# Minibinder variants against a streptococcal DUF1642 domain-containing protein

Target sequence: MNKQELIGKIKSAETLYLSSCPFIGKKLILDLVKQLEEPKERVTLPRPVANWISCVRGQNKTLHFALENAPEEVNLWFCEDEKNRQNVFADAWVNGYHIEKEKQYIVAVKNIDKNCKYLKWNVLQKYWYIGNDNNTLDLRSHHTMEKLQKGGFGDVFTNPLFEVEEVD

Starting binder, 79 residues: SDRAAEEFVESSVNLSFGEIYEAAEAYAERARQAGQLKQTMERFLRKARRFRREGRLSPNIAEIFQIIMDVFDDALMAQ

Co-folded model of the target and the binder:
């Protein structure tokens, strides 16, 4: 049941139960709301699968071509749950998709000033420093595992001088 | 240019995040070929700050800017 159908049923119920005092049952409204169909969420894809969709759609190829000519990494993703993942791929092809976000981490140095203990990356000037936990577009306090590893900070997860917290 | 950067952000509003990543990667590759990666990043940062000042930095627009900056950060590191 969509939103317009729900509104229509509520209006009809008021007409049926009204005489001199407008009234509708709480249970009826709750039961109708439980029948509300939510808009379909776009599927979320791993980056290799999303790159493949982008590539073949950009070349104006068919879905059949995309399924038949997928690179090895995409085919491995299909094989993990073939029937479901082909449906997911087709849904993404037709309705669009989100790319799976990589986990991010906040890294802090233990036993120093709580207002200036966080590992930061300056995006424009290309250097790491210690500062506050404010995460902005150019002064990052949230980092991916790959970024930390490339920066020489891969060992923060096992080094007792650091605390690492996963960002939700 | 500043207008091209703003048009890119505005055209991205109706795209999925995956499509935005794709478009941003293409934009960054053109900027890399022109030797303008850092200058283009600075342009997007100025646009993000202007959107915030003008009250136009919705959560969706903020995420678009985040994606753009992630793509350009990766491109700068690869040089």
């Amino acid at each position: 049941m969509n939103k317009q159908e729900l509104i229509g049923k509520i209006k009809s119920a008021e007409t049926l139960y009204l005489s001199s005092c407008p009234f509708i049952g709480k249970k009826l409204i709750l039961d109708l709301v439980k029948q509300l169909e939510e808009p379909k969420e776009r599927v979320t894809l791993p980056r290799p699968v999303a790159n493949w969709i982008s590539c073949v759609r950009g070349q104006n190829k068919t879905l059949h071509f995309a399924l038949e000519n997928a690179p090895e990494e995409v085919n491995l993703w299909f094989c993990e749950d073939e029937k479901n993942r082909q449906n997911v791929f087709a849904d993404a092809w037709v309705n669009g998709y989100h790319i799976e976000k990589e986990k991010q981490y906040i890294v802090a140095v233990k036993n120093i000033d709580k207002n200036c203990k966080y590992l930061k990356w300056n995006v424009l000037q290309k250097y790491w420093y210690i500062g506050n936990d404010n995460n902005t577009l150019d002064l990052r306090s949230h980092h991916t595992m790959e970024k930390l590893q490339k920066g020489g900070f891969g060992d923060v997860f096992t080094n007792p001088l650091f605390e690492v917290e996963e960002v939700d | 240019s500043d207008r091209a950067a703003e048009e890119f952000v505005e055209s991205s509003v109706n795209l999925s995040f995956g499509e935005i990543y794709e478009a941003a990667e293409a934009y960054a590759e053109r900027a890399r070929q022109a030797g303008q990666l850092k200058q283009t990043m600075e342009r997007f940062l100025r646009k993000a700050r202007r959107f915030r000042r003008e009250g136009r930095l919705s959560p969706n627009i903020a995420e678009i800017f985040q994606i753009i900056m992630d793509v350009f950060d990766d491109a700068l590191m690869a040089q």

The site on this Streptococcus protein had two patches. Binder helix 2 and the loop before it lay against target R47, S54 and Y97 to I99. Binder helices 3 and 4 covered the hydrophobic target residues W121, V123, L124 and L137, with target K101, K126, D138, R140 and K147 supplying charged partners. Below, residues belong to the binder unless labelled as the target's.

All structures were computed, so each effect on binding is a prediction rather than a measurement. Every mutant was built on the incumbent, the best design at that point, and compared with it.

## Side chains across both patches

Relative to the starting design, G18->F, E19->M and K38->S together made the predicted interaction much weaker. G18 and E19 had grazed target Y97, and K38 had rested against target L124. The mutant could not be placed reliably. Crowding at position 18 or loss of the lysine contact may have contributed, but the effects were not separable.

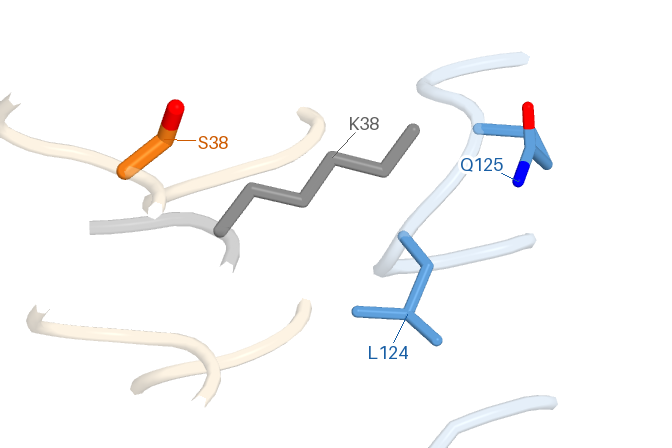
K38->S overlaid on the incumbent's pose near target L124 and Q125, with the old side chain gray, the new one orange and target residues blue. Throughout, dashed lines are the polar contacts of just the one model drawn; the text counts only contacts that most of the models share.

With L15->M, E63->D and D70->L, the binder was expected to grip more loosely than the incumbent. L15 had only brushed target R42, whereas E63 and D70 on helix 4 had formed salt bridges with target K101 and R140, respectively. No dependable complex emerged. Shortening one acid and removing the other plausibly cost charge pairing, though no single mutation could be blamed.

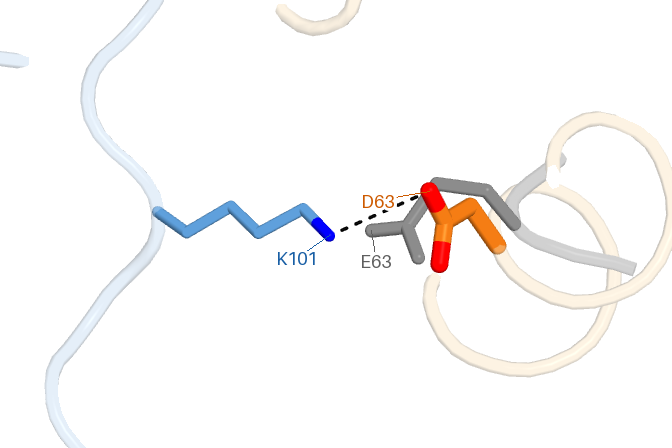
E63->D beside target K101.

Y21->E was flagged as a possible affinity loss in the prediction. The helix 2 tyrosine had leaned on target R47 and I99, and the mutant's placement was uncertain. In this background, glutamate apparently could not make up for the ring's packing.

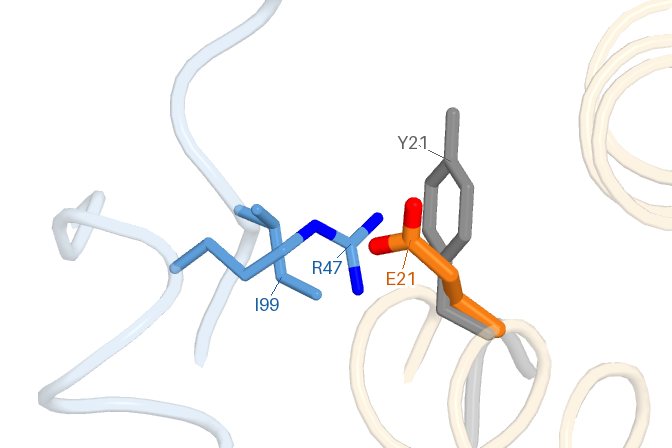
Y21->E overlaid on the incumbent's pose, with target R47 and I99.

L76->Q, placed in the incumbent, shifted modelled binding very unfavorably. Near the end of helix 4, L76 had lain against target K126, with a backbone hydrogen bond between them. The mutant had no trustworthy binding mode. Since glutamine retains the backbone groups, the loss probably reflected a need for a nonpolar side chain.

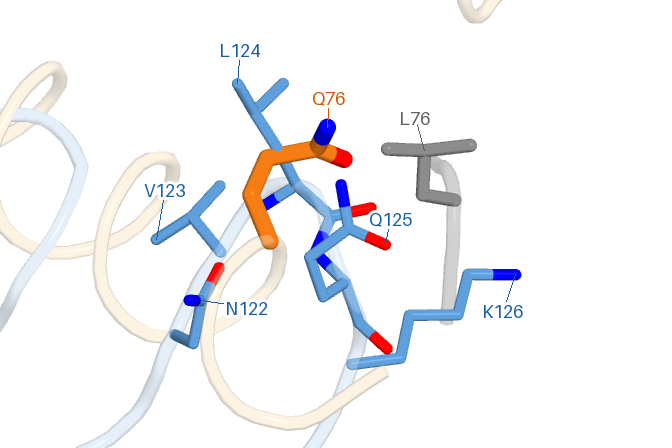
L76->Q overlaid on the incumbent's pose, with target N122 to K126.

Compared with the incumbent, M77->K made the computed interaction far weaker. Methionine had nestled against target W121 and K147. The lysine's contacts could not be assigned, but a positive charge would likely be unwelcome so close to target K147.

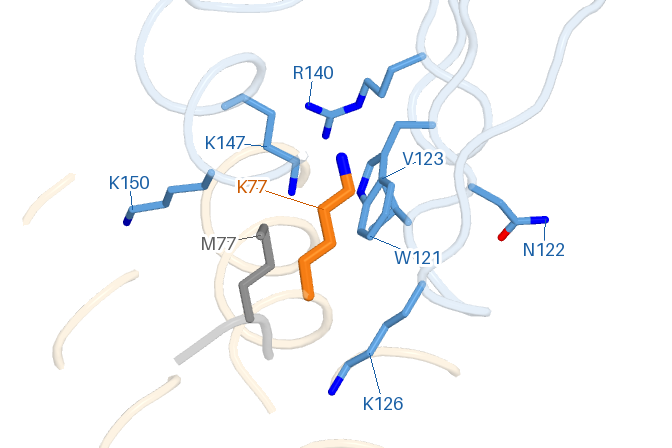
M77->K overlaid on the incumbent's pose, with target residues including W121 and K147.

Once D70->W was made, the predicted grip was looser than the incumbent's. Aspartate had paired with target R140, which a bulky, neutral indole cannot do. The new geometry was unresolved, although a lost salt bridge would fit both this result and the earlier mutant containing D70->L.

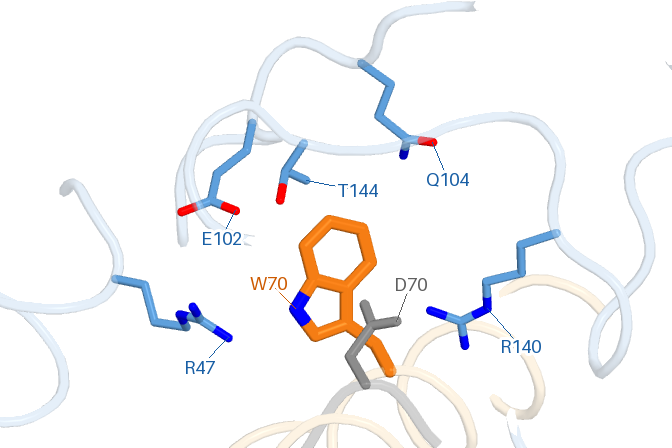
D70->W with target R47, E102, Q104, R140 and T144.

## The loop before helix 2

The prediction marked N14->E as possibly neutral for affinity. Asparagine and glutamate both merely skimmed target R42, and the added charge formed no salt bridge. The position seemed peripheral, and N14 was kept.

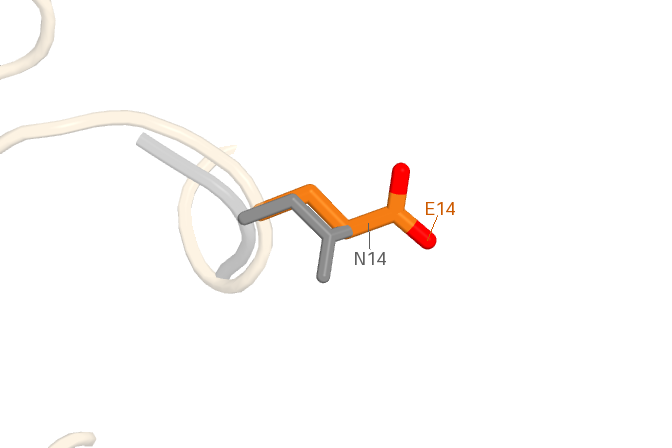
N14->E, with no target residue near enough to draw.

## Helix 4 and the target's hydrophobic patch

Introducing M69->Y moved predicted binding sharply in the unfavorable direction. M69 had sat against target L137, and the mutant found no convincing placement. A flexible methionine may have fitted where a rigid, wider ring could not.

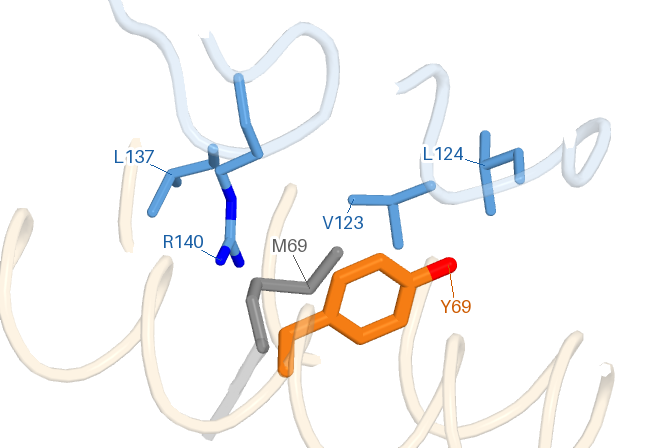
M69->Y overlaid on the incumbent's pose, with target V123, L124, L137 and R140.

Against the incumbent, L76->E made the modelled interaction much weaker. Glutamate could in principle pair with target K126, the leucine's neighbor, but no reliable structure supported that. As with glutamine, the likely cost was the loss of nonpolar contact with the lysine's hydrocarbon stem.

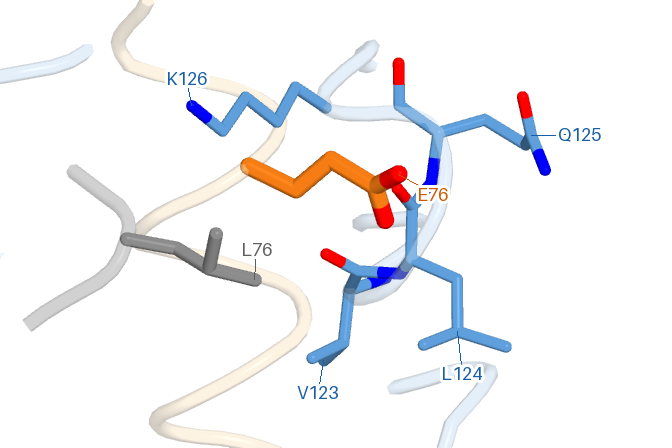
L76->E overlaid on the incumbent's pose, with target V123 to K126.

After D73->I, the binder was expected to hold on far more loosely than the incumbent. D73 had hydrogen-bonded to target W121, touched target V123 and formed a salt bridge with target K147. The mutant's orientation was uncertain, but isoleucine can supply neither polar interaction, which probably explained the drop.

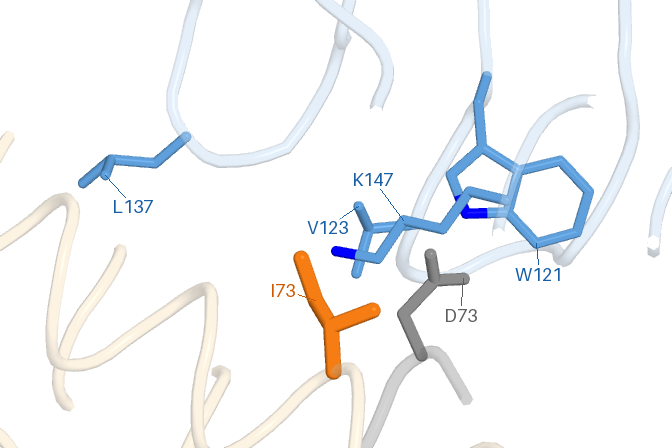
D73->I among target W121, V123, L137 and K147.

## The contact faces of helices 2 and 3

E19->Q, Y21->E and M41->A together were flagged for a possible loss of predicted affinity. E19 had been at the fringe of target Y97, Y21 against target R47 and I99, and M41 against target V123 and L124. The new contacts could not be established. Y21->E had been unfavorable alone and might have accounted for the result.

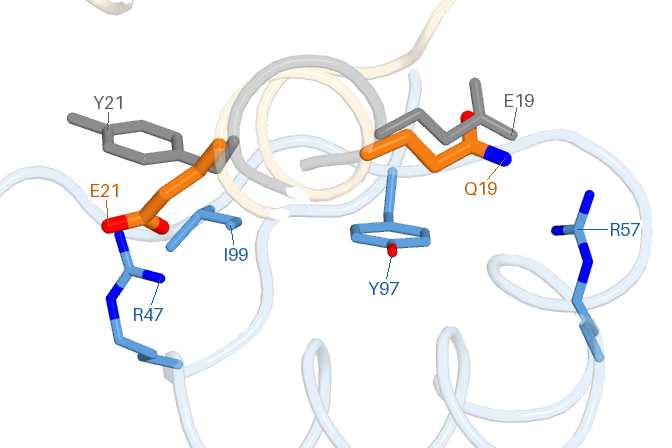
Y21->E and E19->Q overlaid on the incumbent's pose, with target R47, R57, Y97 and I99.

G18->N left computed binding about where it was. Glycine had made glancing contact with target Y97 and I99, while asparagine reached target N51. Meanwhile F17 lost its contact with target H98, so gain and loss may have cancelled. The starting design remained the incumbent.

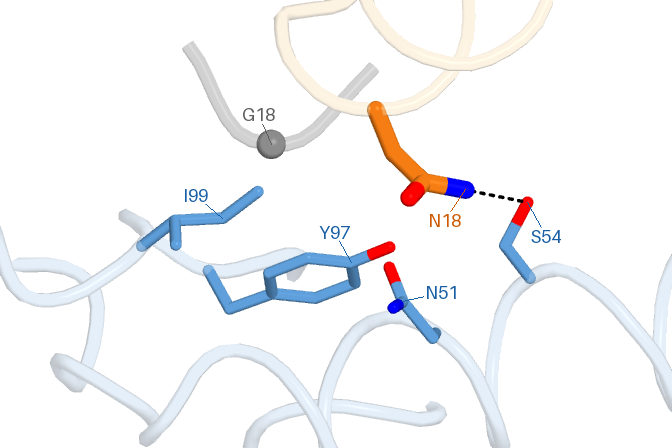
G18->N with target N51, S54, Y97 and I99.

Relative to the incumbent, M41->A alone made the predicted interaction much stronger. The helix 3 methionine had pressed against target V123 and L124, whereas alanine scarcely reached the latter. Elsewhere, S16 gained contact with target G96, and Y21 lost contact with target R47. These contacts did not readily explain so large a gain, though removing bulk may have let the helices seat better. The mutant became the incumbent.

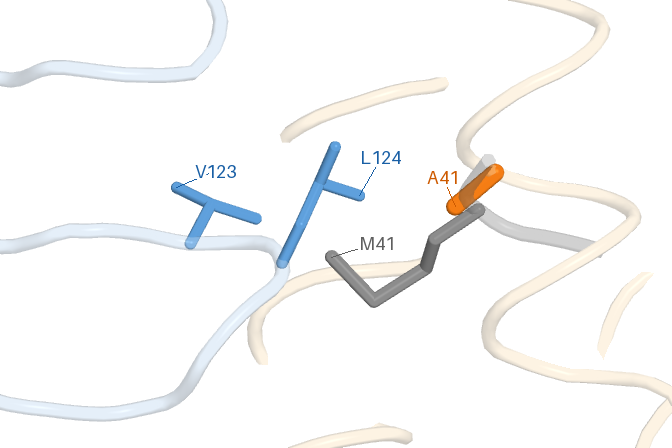
M41->A beside target V123 and L124.

With F17->S added, the binder was predicted to grip more tightly than the new incumbent. Phenylalanine had rested on target H98 and shared a main-chain hydrogen bond with target Y97. Serine instead made backbone and side-chain hydrogen bonds to target H98 and bonded to the backbone of target I99. Neighboring S16 left target G96, met target H98 and bonded to the backbone of target Y97, although K38 lost a hydrogen bond to target Q125. A small hydroxyl side chain seemed to suit this target loop's accessible backbone, and S17 was carried forward.

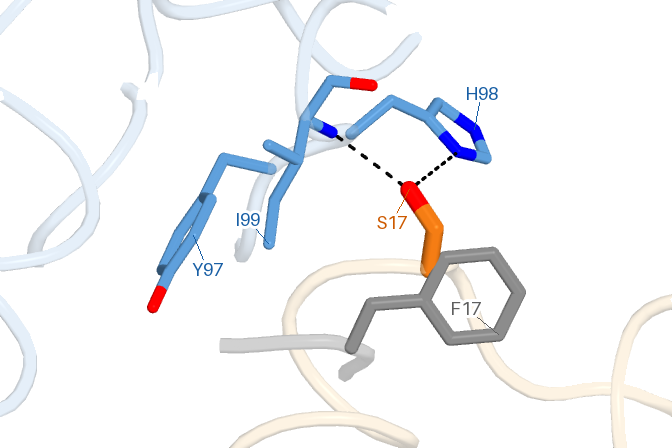
F17->S with target Y97, H98 and I99.

A4->P, Y21->E and E25->K together were flagged as a possible gain in computed affinity. Position 4, in helix 1, had no persistent target contact before or after, and position 25 hydrogen-bonded to target S54 as either residue. E21 kept the tyrosine's contact with target I99 and added a salt bridge to target R47. Nearby, S16 settled against target Y97 and E19 against target G96, while S17 lost its side-chain bond to target H98.

Y21->E had been unfavorable in the starting design. By now the tyrosine no longer touched target R47, so replacing it may have cost less, and K25 may have eased repulsion among the helix 2 acids. No mutation could be credited individually, and all three entered the incumbent.

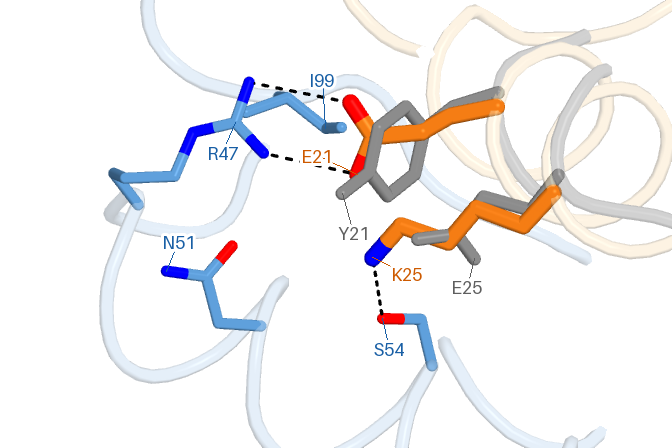
Y21->E and E25->K with target R47, N51, S54 and I99.

## Helix 4 and the loop facing target Y97

D73->L, placed in this incumbent, shifted predicted binding very unfavorably. Leucine preserved the packing against target W121 and V123 but lost the hydrogen bond to the indole and the salt bridge to target K147. K38 also parted from target L124, and M77 from target K147. Together with D73->I, this suggested that hydrophobic contact could not replace the carboxylate.

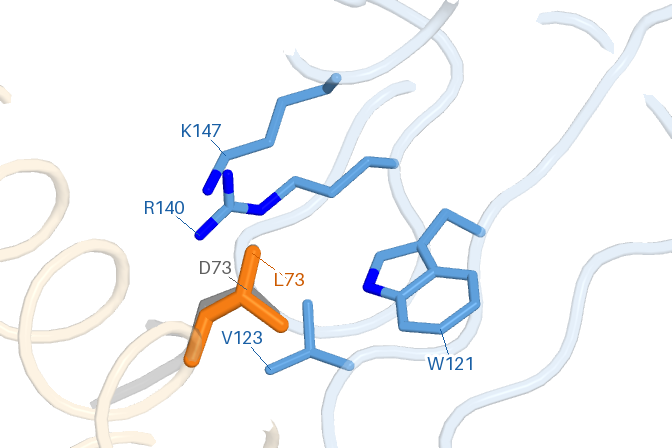
D73->L among target W121, V123, R140 and K147.

S16->N made the modelled interaction weaker than the incumbent's. Serine had fitted against target R42, Y97 and H98 while hydrogen-bonding to the tyrosine's backbone. Asparagine retained only the packing with target Y97. S17 lost its backbone bond to target H98, and E19 lost both its salt bridge to target R42 and its contact with target G96. The larger amide probably disturbed a close fit.

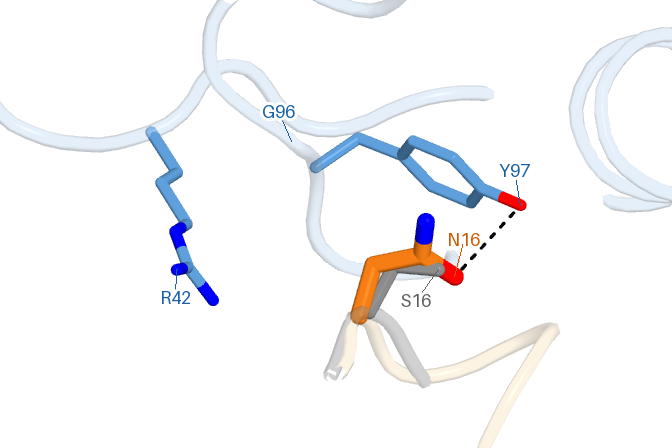
S16->N with target R42, G96 and Y97, the incumbent overlaid on the mutant's pose.

Once S16->H, K25->N and M77->Q were made, the expected grip was far looser than the incumbent's. S16 had engaged the target loop around Y97, K25 had bonded to target S54, and M77 had lain against target W121 and K147. None of the replacements held a stable contact. The binder shifted, and S17, E19 and E22 lost interactions with target H98, G96 and R57, respectively. With both patches disturbed, the loss could not be assigned to one mutation.

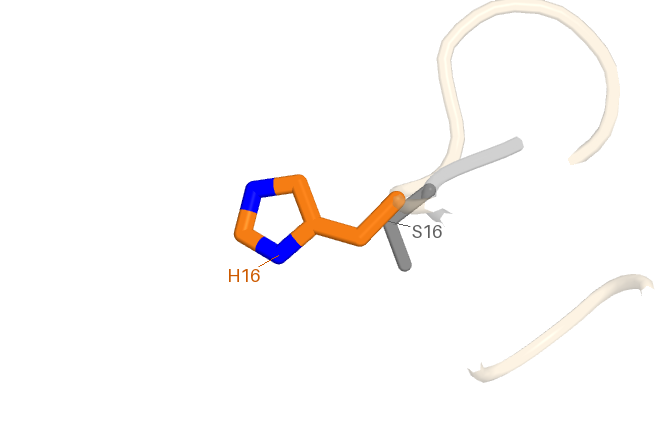
S16->H with the incumbent overlaid on the mutant's pose and no target residue near enough to draw.

## The whole interface

The best design carried A4->P, F17->S, Y21->E, E25->K and M41->A. Its interface was modelled with confidence, and its predicted binding was far better than the starting design's.

Final binder sequence: SDRPAEEFVESSVNLSSGEIEEAAKAYAERARQAGQLKQTAERFLRKARRFRREGRLSPNIAEIFQIIMDVFDDALMAQ

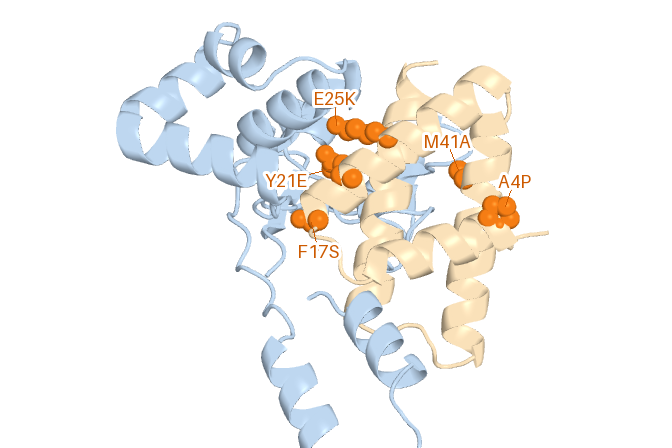
The final complex, with the target pale blue, the binder pale orange and side chains that differ from the start as orange spheres.

Along target G96 to I99, the predictions favored small polar residues, S16 and S17, able to hydrogen-bond to the target backbone. Beside them, the preferred design set acids against arginines, pairing E19, E21 and E22 with target R42, R47 and R57, though E21 was favored only in combination with other changes.

At the hydrophobic patch, the predictions favored a small alanine at position 41 and nonpolar side chains at M69, L76 and M77. They also favored a carboxylate at D73 for target W121 and K147, and another at D70 for target R140. L45 and R49 contacted the target loop at L137 and D138 but were never varied. The predictions argued against larger residues at 16, an aromatic ring at 69, hydrophobic replacements at 70 or 73, and polar or charged side chains at 76 or 77.